Interviewer: The target is a transcription regulator TrmB N-terminal domain-containing protein from the TACK group.

Target sequence: MVGTMNILSVALKLLGMGRGEERLARHIYRKCGCTVSEIEKELKISRRTIYKNLIKLVKVGIVRRIPSEVNGRLAYMYHPLSSKELADLIKSRLDEVLGREEDVDSGTG

Starting nanobody, numbered sequentially: EVQLQASGGGLVQAGGSLRLSCAASGSTDGIITMAWYRQSPGKERELVAKSGYGRITYADSVKGRFTISNDAAKNTVDLQMNSLKPEDTAVYYCNAEWIDPDDPDGRSYDVWGQGTQVTVSS

The two are predicted to dock like this:
């Protein structure tokens, strides 16, 4: 996990994540997966604040949203990527930025 | 909550291009995916292109010809359709997967825009 946490830090900065998203992502990665109820208890923040930050992480792909079961009912687990998956995410985002650099320069600057 | 408005459909000759646009409004911070689907008469609605979870997915039939892209400044997702074929004729629908932050179970919901007709003539 040490190498994964270093790669996570790079991904968070590259994708423009703020301190709230970072705190949440690090917790999820350290725990190797969490439900919102677990995060609420462990970090002592409101569910509304959790979802605000979590949606950003899910949207950019830093965490996965996986259906699971808690006490016989549907619940979602928010799960880390592997080191390889994080590296692939970073490469994909860099390719998008570099591929679009040409269009911006040629169009207007 | 979230509303989607699609535009850009029309009639085009085979080999031509069209660009569809989907504008999102409302509580857009809850959107985790945006996608384009299409439906031809007598067929089920099928995924064309999807952006979300840090990746882009295309239907095999459109790979290399269609490109999905986001414009963060306008809260839009566009579908650039090149090298159009008569088989691409369909009603195209914009879709978003949206997490309601007030849902106690964190459920997501599909939000659909109105369809826009794309017709590709031989």
């Amino acid at each position: 996990m040490v190498g994964t946490m270093n790669i996570l830090s790079v991904a968070l900065k590259l994708l423009g994540m703020g301190r709230g998203e970072e705190r949440l992502a690090r917790h999820i990665y350290r725990k190797c997966g969490c439900t919102v109820s677990e995060i609420e208890k462990e970090l002592k923040i409101s569910r509304r604040t959790i979802y605000k930050n979590l949606i950003k992480l899910v949207k950019v792909g830093i965490v996965r949203r996986i259906p699971s079961e808690v006490n016989g009912r549907l619940a979602y687990m928010y799960h880390p990527l592997s080191s390889k998956e994080l590296a692939d995410l970073i490469k994909s985002r860099l390719d998008e930025v570099l591929g679009r650099e040409e269009d911006v320069d040629s169009g207007t600057g | 909550e979230v509303q989607l408005q699609a535009s850009g459909g029309g009639l085009v000759q085979a080999g031509g291009s069209l660009r569809l646009s989907c504008a999102a409004s409302g509580s857009t911070d809850g959107i985790i995916t945006m996608a384009w689907y299409r439906q031809s008469p007598g067929k089920e609605r099928e995924l064309v292109a999807k952006s979300g979870y840090g990746r882009i997915t295309y239907a095999d039939s459109v790979k290399g010809r269609f490109t999905i892209s986001n414009d963060a400044a306008k809260n839009t997702v566009d579908l650039q359709m090149n090298s159009l074929k008569p088989e691409d004729t369909a009603v195209y629908y914009c879709n978003a997967e949206w997490i309601d932050p007030d849902d106690p179970d964190g459920r997501s919901y599909d939000v659909w825009g109105q369809g826009t007709q794309v017709t590709v003539s031989s």

Designer: Every structure and binding verdict here comes from computation, not experiment.

Interviewer: Take asparagine in place of the binder's Asp105, which forms a salt bridge with target Arg73, and leucine in place of Gly52, which grazes target Lys59. Do they improve binding?

Designer: No, predicted binding is worse, so the starting design stays. No reliable pose emerges, leaving the cause unclear.

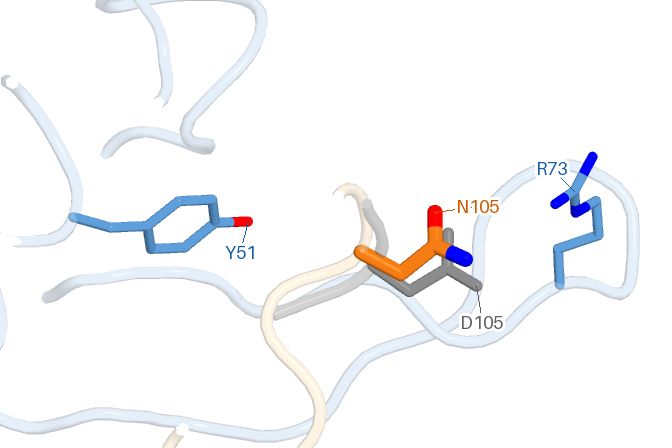
Asparagine in place of Asp105 near Tyr51 and Arg73, with the old side chain gray, the new one orange and target residues blue. Each close-up shows one of several predicted models, with close polar atoms joined by dashes; the discussion ignores those that don't recur across predictions.

Interviewer: Suppose we introduce asparagine in place of Gly30, which brushes target Ile55, and valine in place of Asp102, which pairs with target Arg48. What happens?

Designer: Binding would probably weaken. Asn30 packs on target Ile55 and binder Ile99 gains target Tyr51, but Val102 holds no contact. The lost charge pair may outweigh the added packing.

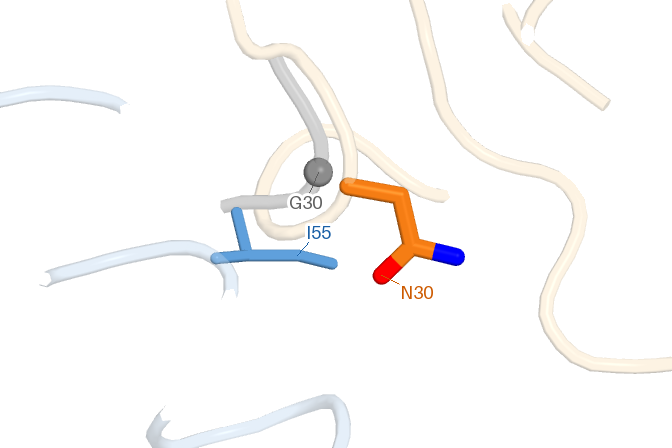
Asparagine in place of Gly30, beside target Ile55.

Interviewer: Ile32 in CDR1 rests on target Val58, and Gly54 in CDR2 hydrogen-bonds to target Lys59, backbone to backbone. Do glutamine in place of Ile32 and asparagine in place of Gly54 strengthen binding?

Designer: No, predicted binding gets far weaker, with no dependable pose. Glutamine may suit a hydrophobic contact poorly, or the backbone pairing may need glycine.

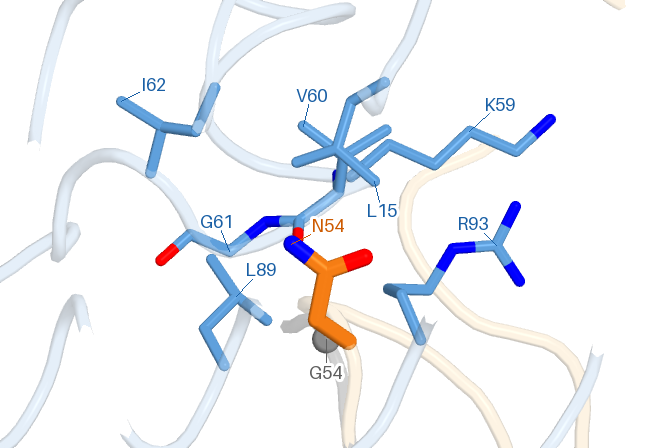
Asparagine in place of Gly54, overlaid on the earlier pose near target Lys59, Val60 and Gly61.

Interviewer: Would a variant with threonine in place of Gly52, by target Lys59, and tyrosine in place of Asp105, target Arg73's partner, beat the running best?

Designer: Probably not; it would fall short. Tyr105 packs against Arg73 without the salt bridge, and Thr52 makes no lasting contact. Both losing variants that alter Gly52 also alter Asp105, so either could be responsible.

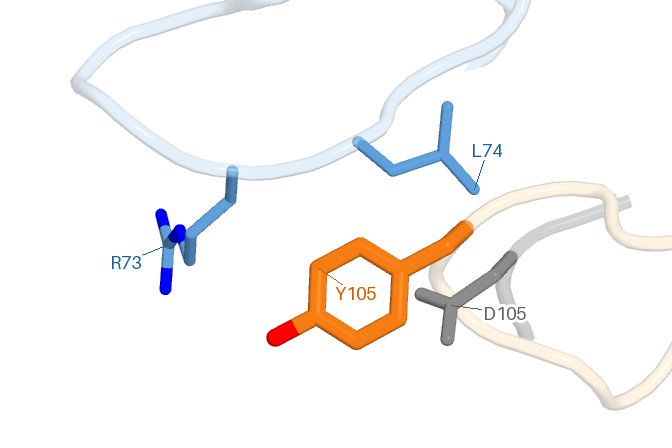
Tyrosine in place of Asp105, with target Arg73 and Leu74.

Interviewer: Tyr53 packs on target Val58 and bonds to target Lys59's backbone, while Pro101 in CDR3 skims target Tyr51. Do glycine in place of Tyr53 and valine in place of Pro101 improve binding?

Designer: Yes, in the prediction, and this becomes the running best. Gly53 gives up the packing but keeps the backbone bond, which needs no side chain. Val101 settles against Tyr51, a plausible hydrophobic gain, though the two substitutions aren't separated.

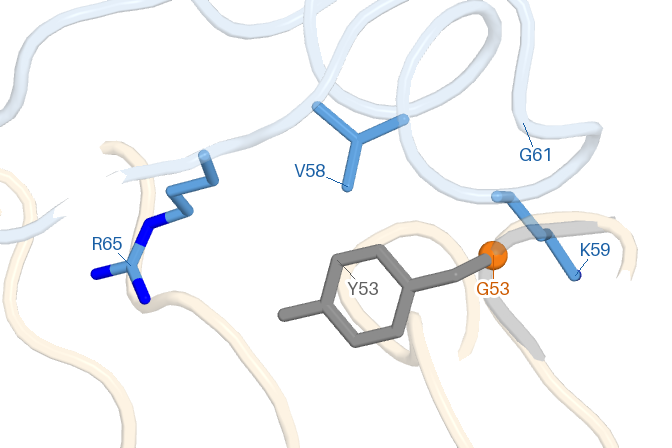
Glycine in place of Tyr53, near target Val58, Lys59 and Gly61.

Interviewer: Suppose we add glutamate in place of Asp102, target Arg48's partner, and tyrosine in place of Pro104, which lightly touches target Arg47 and Tyr51.

Designer: Binding would probably weaken. Tyr104 packs on target Tyr51 and Ile55 and hydrogen-bonds to target Tyr78, but Glu102 loses the salt bridge despite keeping its charge. Other contacts shift: binder Ile32 leaves target Val58 for Lys59, and binder Val101 leaves Tyr51 for Ile55. The ring may displace a better arrangement.

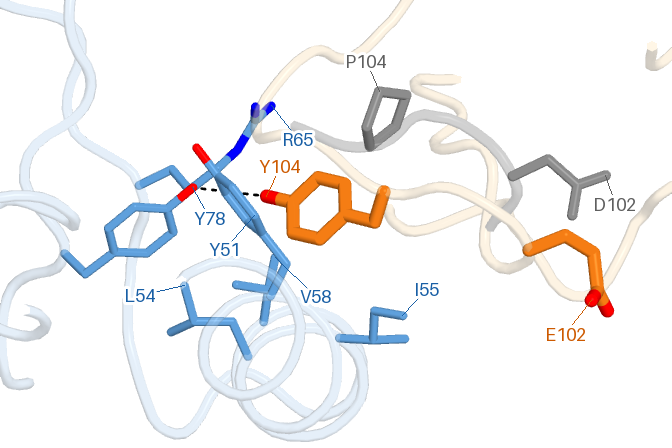
Tyrosine in place of Pro104 and glutamate in place of Asp102, with the old binder overlaid on the new pose near target Tyr51, Ile55 and Tyr78.

Interviewer: Ile32, Gly53 and Arg107 contact target Val58, Lys59 and Leu74, respectively. Do leucine in place of Ile32, glutamate in place of Gly53 and glycine in place of Arg107 strengthen binding?

Designer: No, computed binding is far weaker. With three substitutions and no trustworthy pose, I can't single one out.

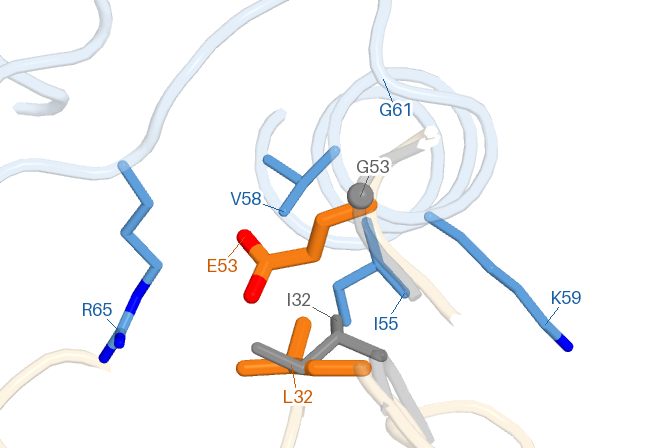
Leucine in place of Ile32 and glutamate in place of Gly53, overlaid on the earlier pose near target Ile55, Val58 and Lys59.

Interviewer: Would phenylalanine in place of Ile32, on target Val58, with aspartate in place of Arg107, on target Leu74, beat the running best?

Designer: Probably not; it would fall far short, again without a convincing pose. The ring may be too bulky, or aspartate may miss the packing that arginine's long chain provides.

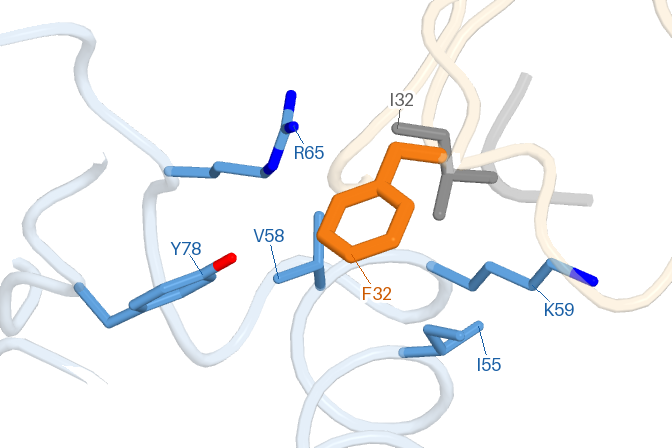
Phenylalanine in place of Ile32, near target Ile55, Val58 and Arg65.

Interviewer: Asp29 grazes target Ile55, and Val101 packs on target Tyr51. Do isoleucine in place of Asp29 and arginine in place of Val101 improve binding?

Designer: No, they make predicted binding much worse. Ile29 still only grazes Ile55. Arg101 packs on Tyr51 and Ile55 but brings positive charge close to target Arg48, which likely repels it. Binder Arg107 also slips off target Leu74.

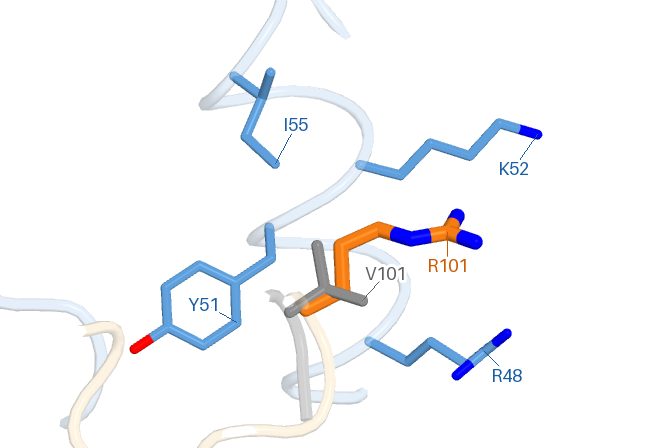
Arginine in place of Val101, near target Arg48, Tyr51 and Ile55.

Interviewer: Binder Arg55 sits near the like-charged target Arg64, and Glu97 makes slight contact with target Arg65 in this design. Suppose we introduce glutamine in place of Arg55 and tryptophan in place of Glu97.

Designer: Binding would probably weaken sharply, and no pose is reliable. Easing repulsion ought to help, so I suspect the bulky tryptophan, replacing an acid that bridges to Arg65 in the starting design.

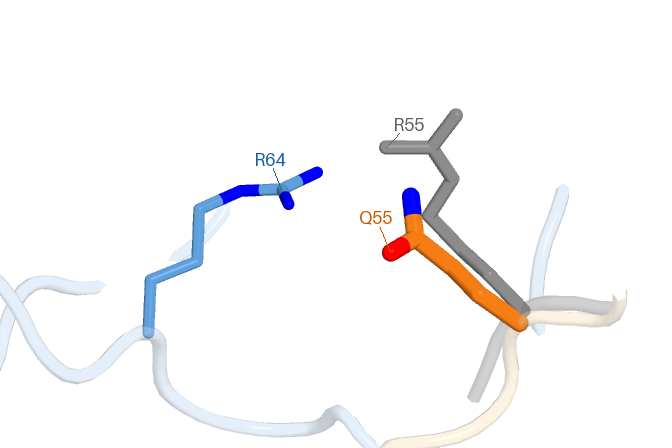
Glutamine in place of Arg55, overlaid on the earlier pose beside target Arg64.

Interviewer: Gly30 brushes target Ile55, Gly52 brushes target Lys59, and Gly53 bonds to Lys59's backbone. Do isoleucine in place of Gly30, alanine in place of Gly52 and serine in place of Gly53 strengthen binding?

Designer: No, modelled binding gets weaker. Ile30 packs on Ile55, but Ala52 has no steady contact and Ser53 loses the backbone bond. Binder Gly106 also loses its bond to target Tyr51. Those hydrogen bonds may matter more than extra packing.

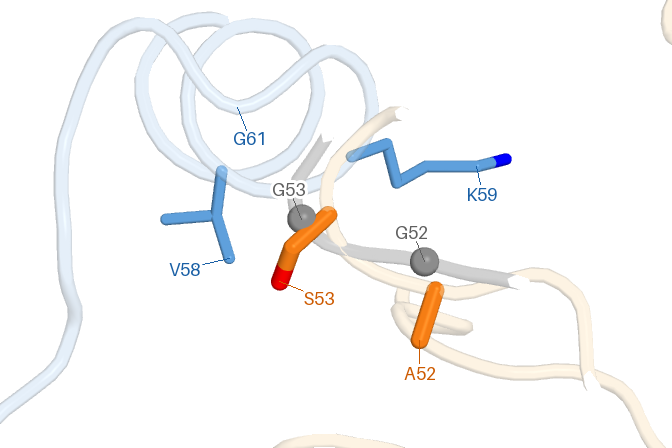
Serine in place of Gly53 and alanine in place of Gly52, near target Val58, Lys59 and Gly61.

Interviewer: Ile32 lies on target Val58, and Ile99 on target Ile55 and Arg65. Would leucine in place of each beat the running best?

Designer: Most likely, yes, and both carry forward. Leu32 reaches target Ile55 and Arg65 as well as Val58, and Leu99 adds target Tyr51. Leucine branches farther from the backbone, which seems to fit this helical face better. So Leu32 was probably not the main problem in the earlier triple substitution.

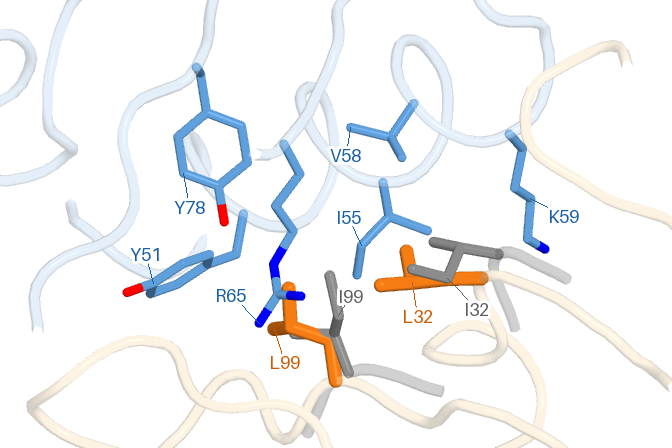
Leucine in place of Ile32 and of Ile99, with target Tyr51, Ile55, Val58 and Arg65.

Interviewer: Binder Arg55 is near target Arg64. Gly106's backbone bonds to target Tyr51 and Arg65, and Ser108 also bonds to Arg65. Do leucine in place of Arg55, tyrosine in place of Gly106 and asparagine in place of Ser108 improve binding?

Designer: No, the prediction is far worse, with no credible pose. Tyrosine may disrupt the loop's hydrogen bonds. Both variants replacing Arg55 fare badly, though, so that position could matter too.

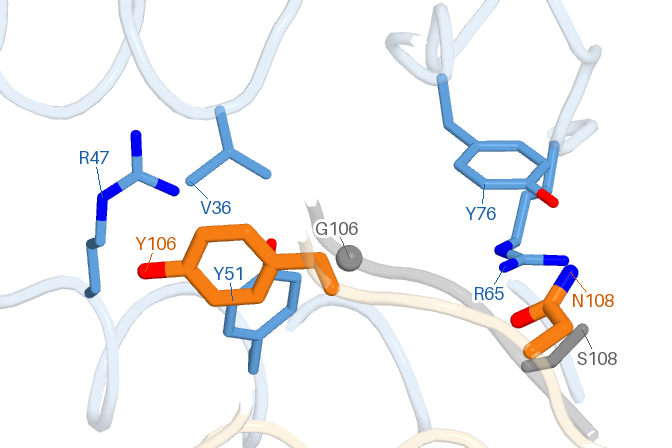
Tyrosine in place of Gly106 and asparagine in place of Ser108, overlaid on the earlier pose near target Tyr51 and Arg65.

Interviewer: Suppose we introduce methionine in place of Leu99, which packs on target Tyr51, Ile55 and Arg65, and proline in place of Arg107, now just brushing target Arg65, Leu74 and Tyr76.

Designer: Binding would probably weaken greatly. Both positions keep their contacts, but binder Leu32 leaves target Val58, Gly106 loses its bond to Tyr51, and Asp105 switches from target Arg73 to Arg47. Proline's rigid backbone may reshape the loop.

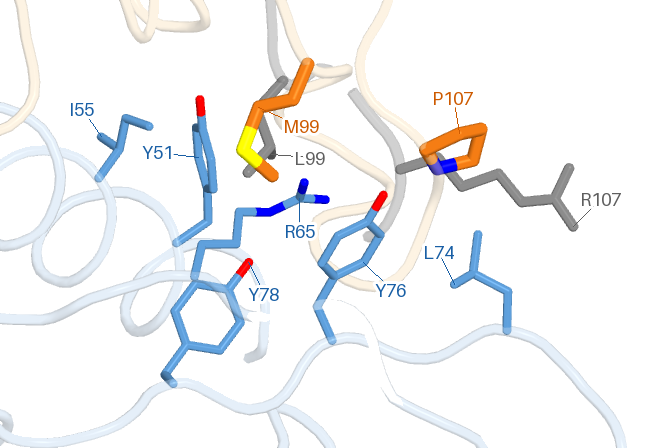
Methionine in place of Leu99 and proline in place of Arg107, near target Tyr51, Ile55, Arg65 and Leu74.

Interviewer: Binder Tyr58 has no steady contact, Pro104 grazes target Arg47, and Asp105 pairs with target Arg73. Do serine in place of Tyr58, glutamate in place of Pro104 and isoleucine in place of Asp105 strengthen binding?

Designer: Yes, they strengthen predicted binding, and all three join the running best. Ile105 trades the salt bridge for packing on target Leu74 and a backbone bond to target Tyr51. Glu104 only brushes Arg47 and Tyr51, and Ser58 holds no contact. Isoleucine is the likeliest contributor, though it isn't isolated.

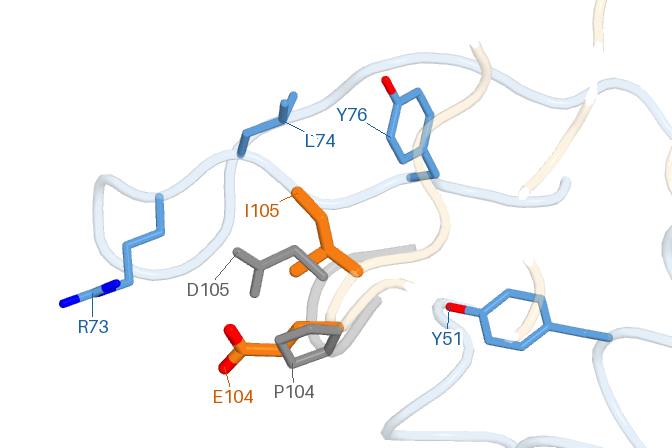
Isoleucine in place of Asp105 and glutamate in place of Pro104, with target Tyr51, Arg73 and Leu74.

Interviewer: Would phenylalanine in place of Gly30, by target Ile55, and glutamate in place of Gly53, bonded to target Lys59, beat the running best?

Designer: Probably not; it would fall well short. Phe30 packs on Ile55, and Glu53 keeps the backbone bond while packing on target Val58. Yet binder Leu99 loses target Arg65, and Ile105 its bond to target Tyr51. Added bulk may nudge CDR3 out of position.

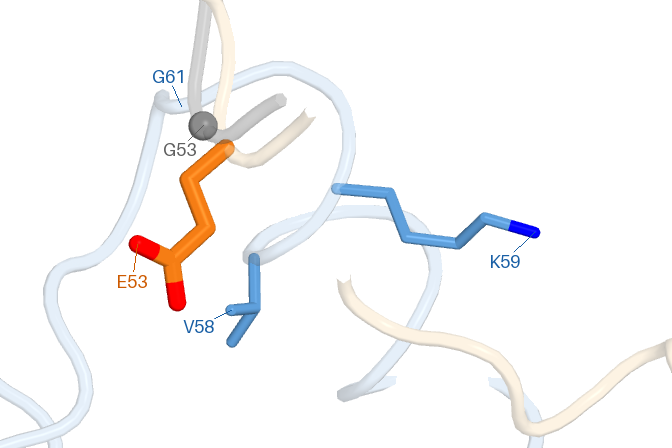
Glutamate in place of Gly53, near target Val58, Lys59 and Gly61.

Interviewer: Gly52 grazes target Lys59, and Gly54 bonds to its backbone. Do alanine in place of Gly52 and serine in place of Gly54 improve binding?

Designer: No, they make predicted binding far worse. Ala52 still grazes Lys59, but Ser54 loses the bond. Together with the asparagine result, this suggests position 54 needs glycine's compactness or flexibility.

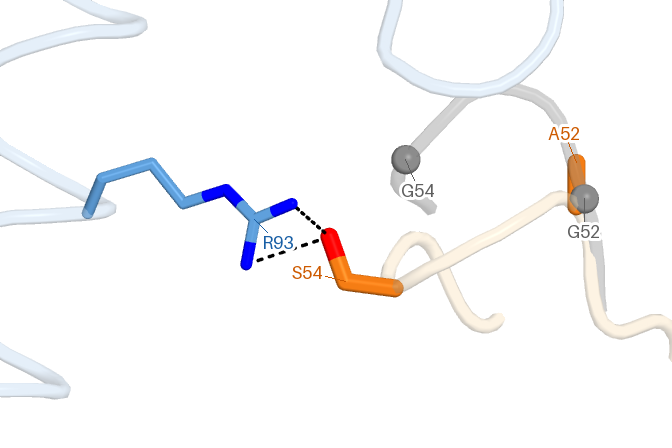
Serine in place of Gly54 and alanine in place of Gly52, with the old binder overlaid on the new pose and target Arg93 drawn.

Interviewer: Which design is best overall?

Designer: The one carrying Leu32, Gly53, Ser58, Leu99, Val101, Glu104 and Ile105. It is predicted to bind far better than the start, with a confidently modelled interface.

Its sequence: EVQLQASGGGLVQAGGSLRLSCAASGSTDGILTMAWYRQSPGKERELVAKSGGGRITSADSVKGRFTISNDAAKNTVDLQMNSLKPEDTAVYYCNAEWLDVDDEIGRSYDVWGQGTQVTVSS

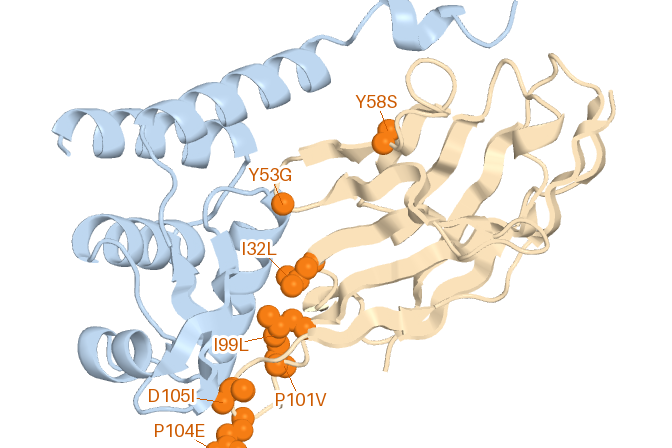
The final complex, with the target pale blue, the binder pale orange and side chains that differ from the start as orange spheres.

Interviewer: What does this target want from a binder?

Designer: The predictions favor medium-sized aliphatic side chains: binder Leu32, Leu99 and Val101 across target Tyr51, Ile55, Val58 and the stalk of Arg65, plus Ile105 on target Leu74. They favor backbone hydrogen bonds from binder Ile31, Gly53 and Gly54 to target Lys59, and from Ile105 and Gly106 to Tyr51. Binder Asp102 pairs with target Arg48, while Glu97, Gly106 and Ser108 hold Arg65. The salt bridge to target Arg73 appears dispensable.

They disfavor positive charge near Arg48, replacing Asp102 or Arg107, and adding side chains at binder positions 30, 52 to 54 and 106. Every variant combines substitutions, so these single-position lessons remain inferences.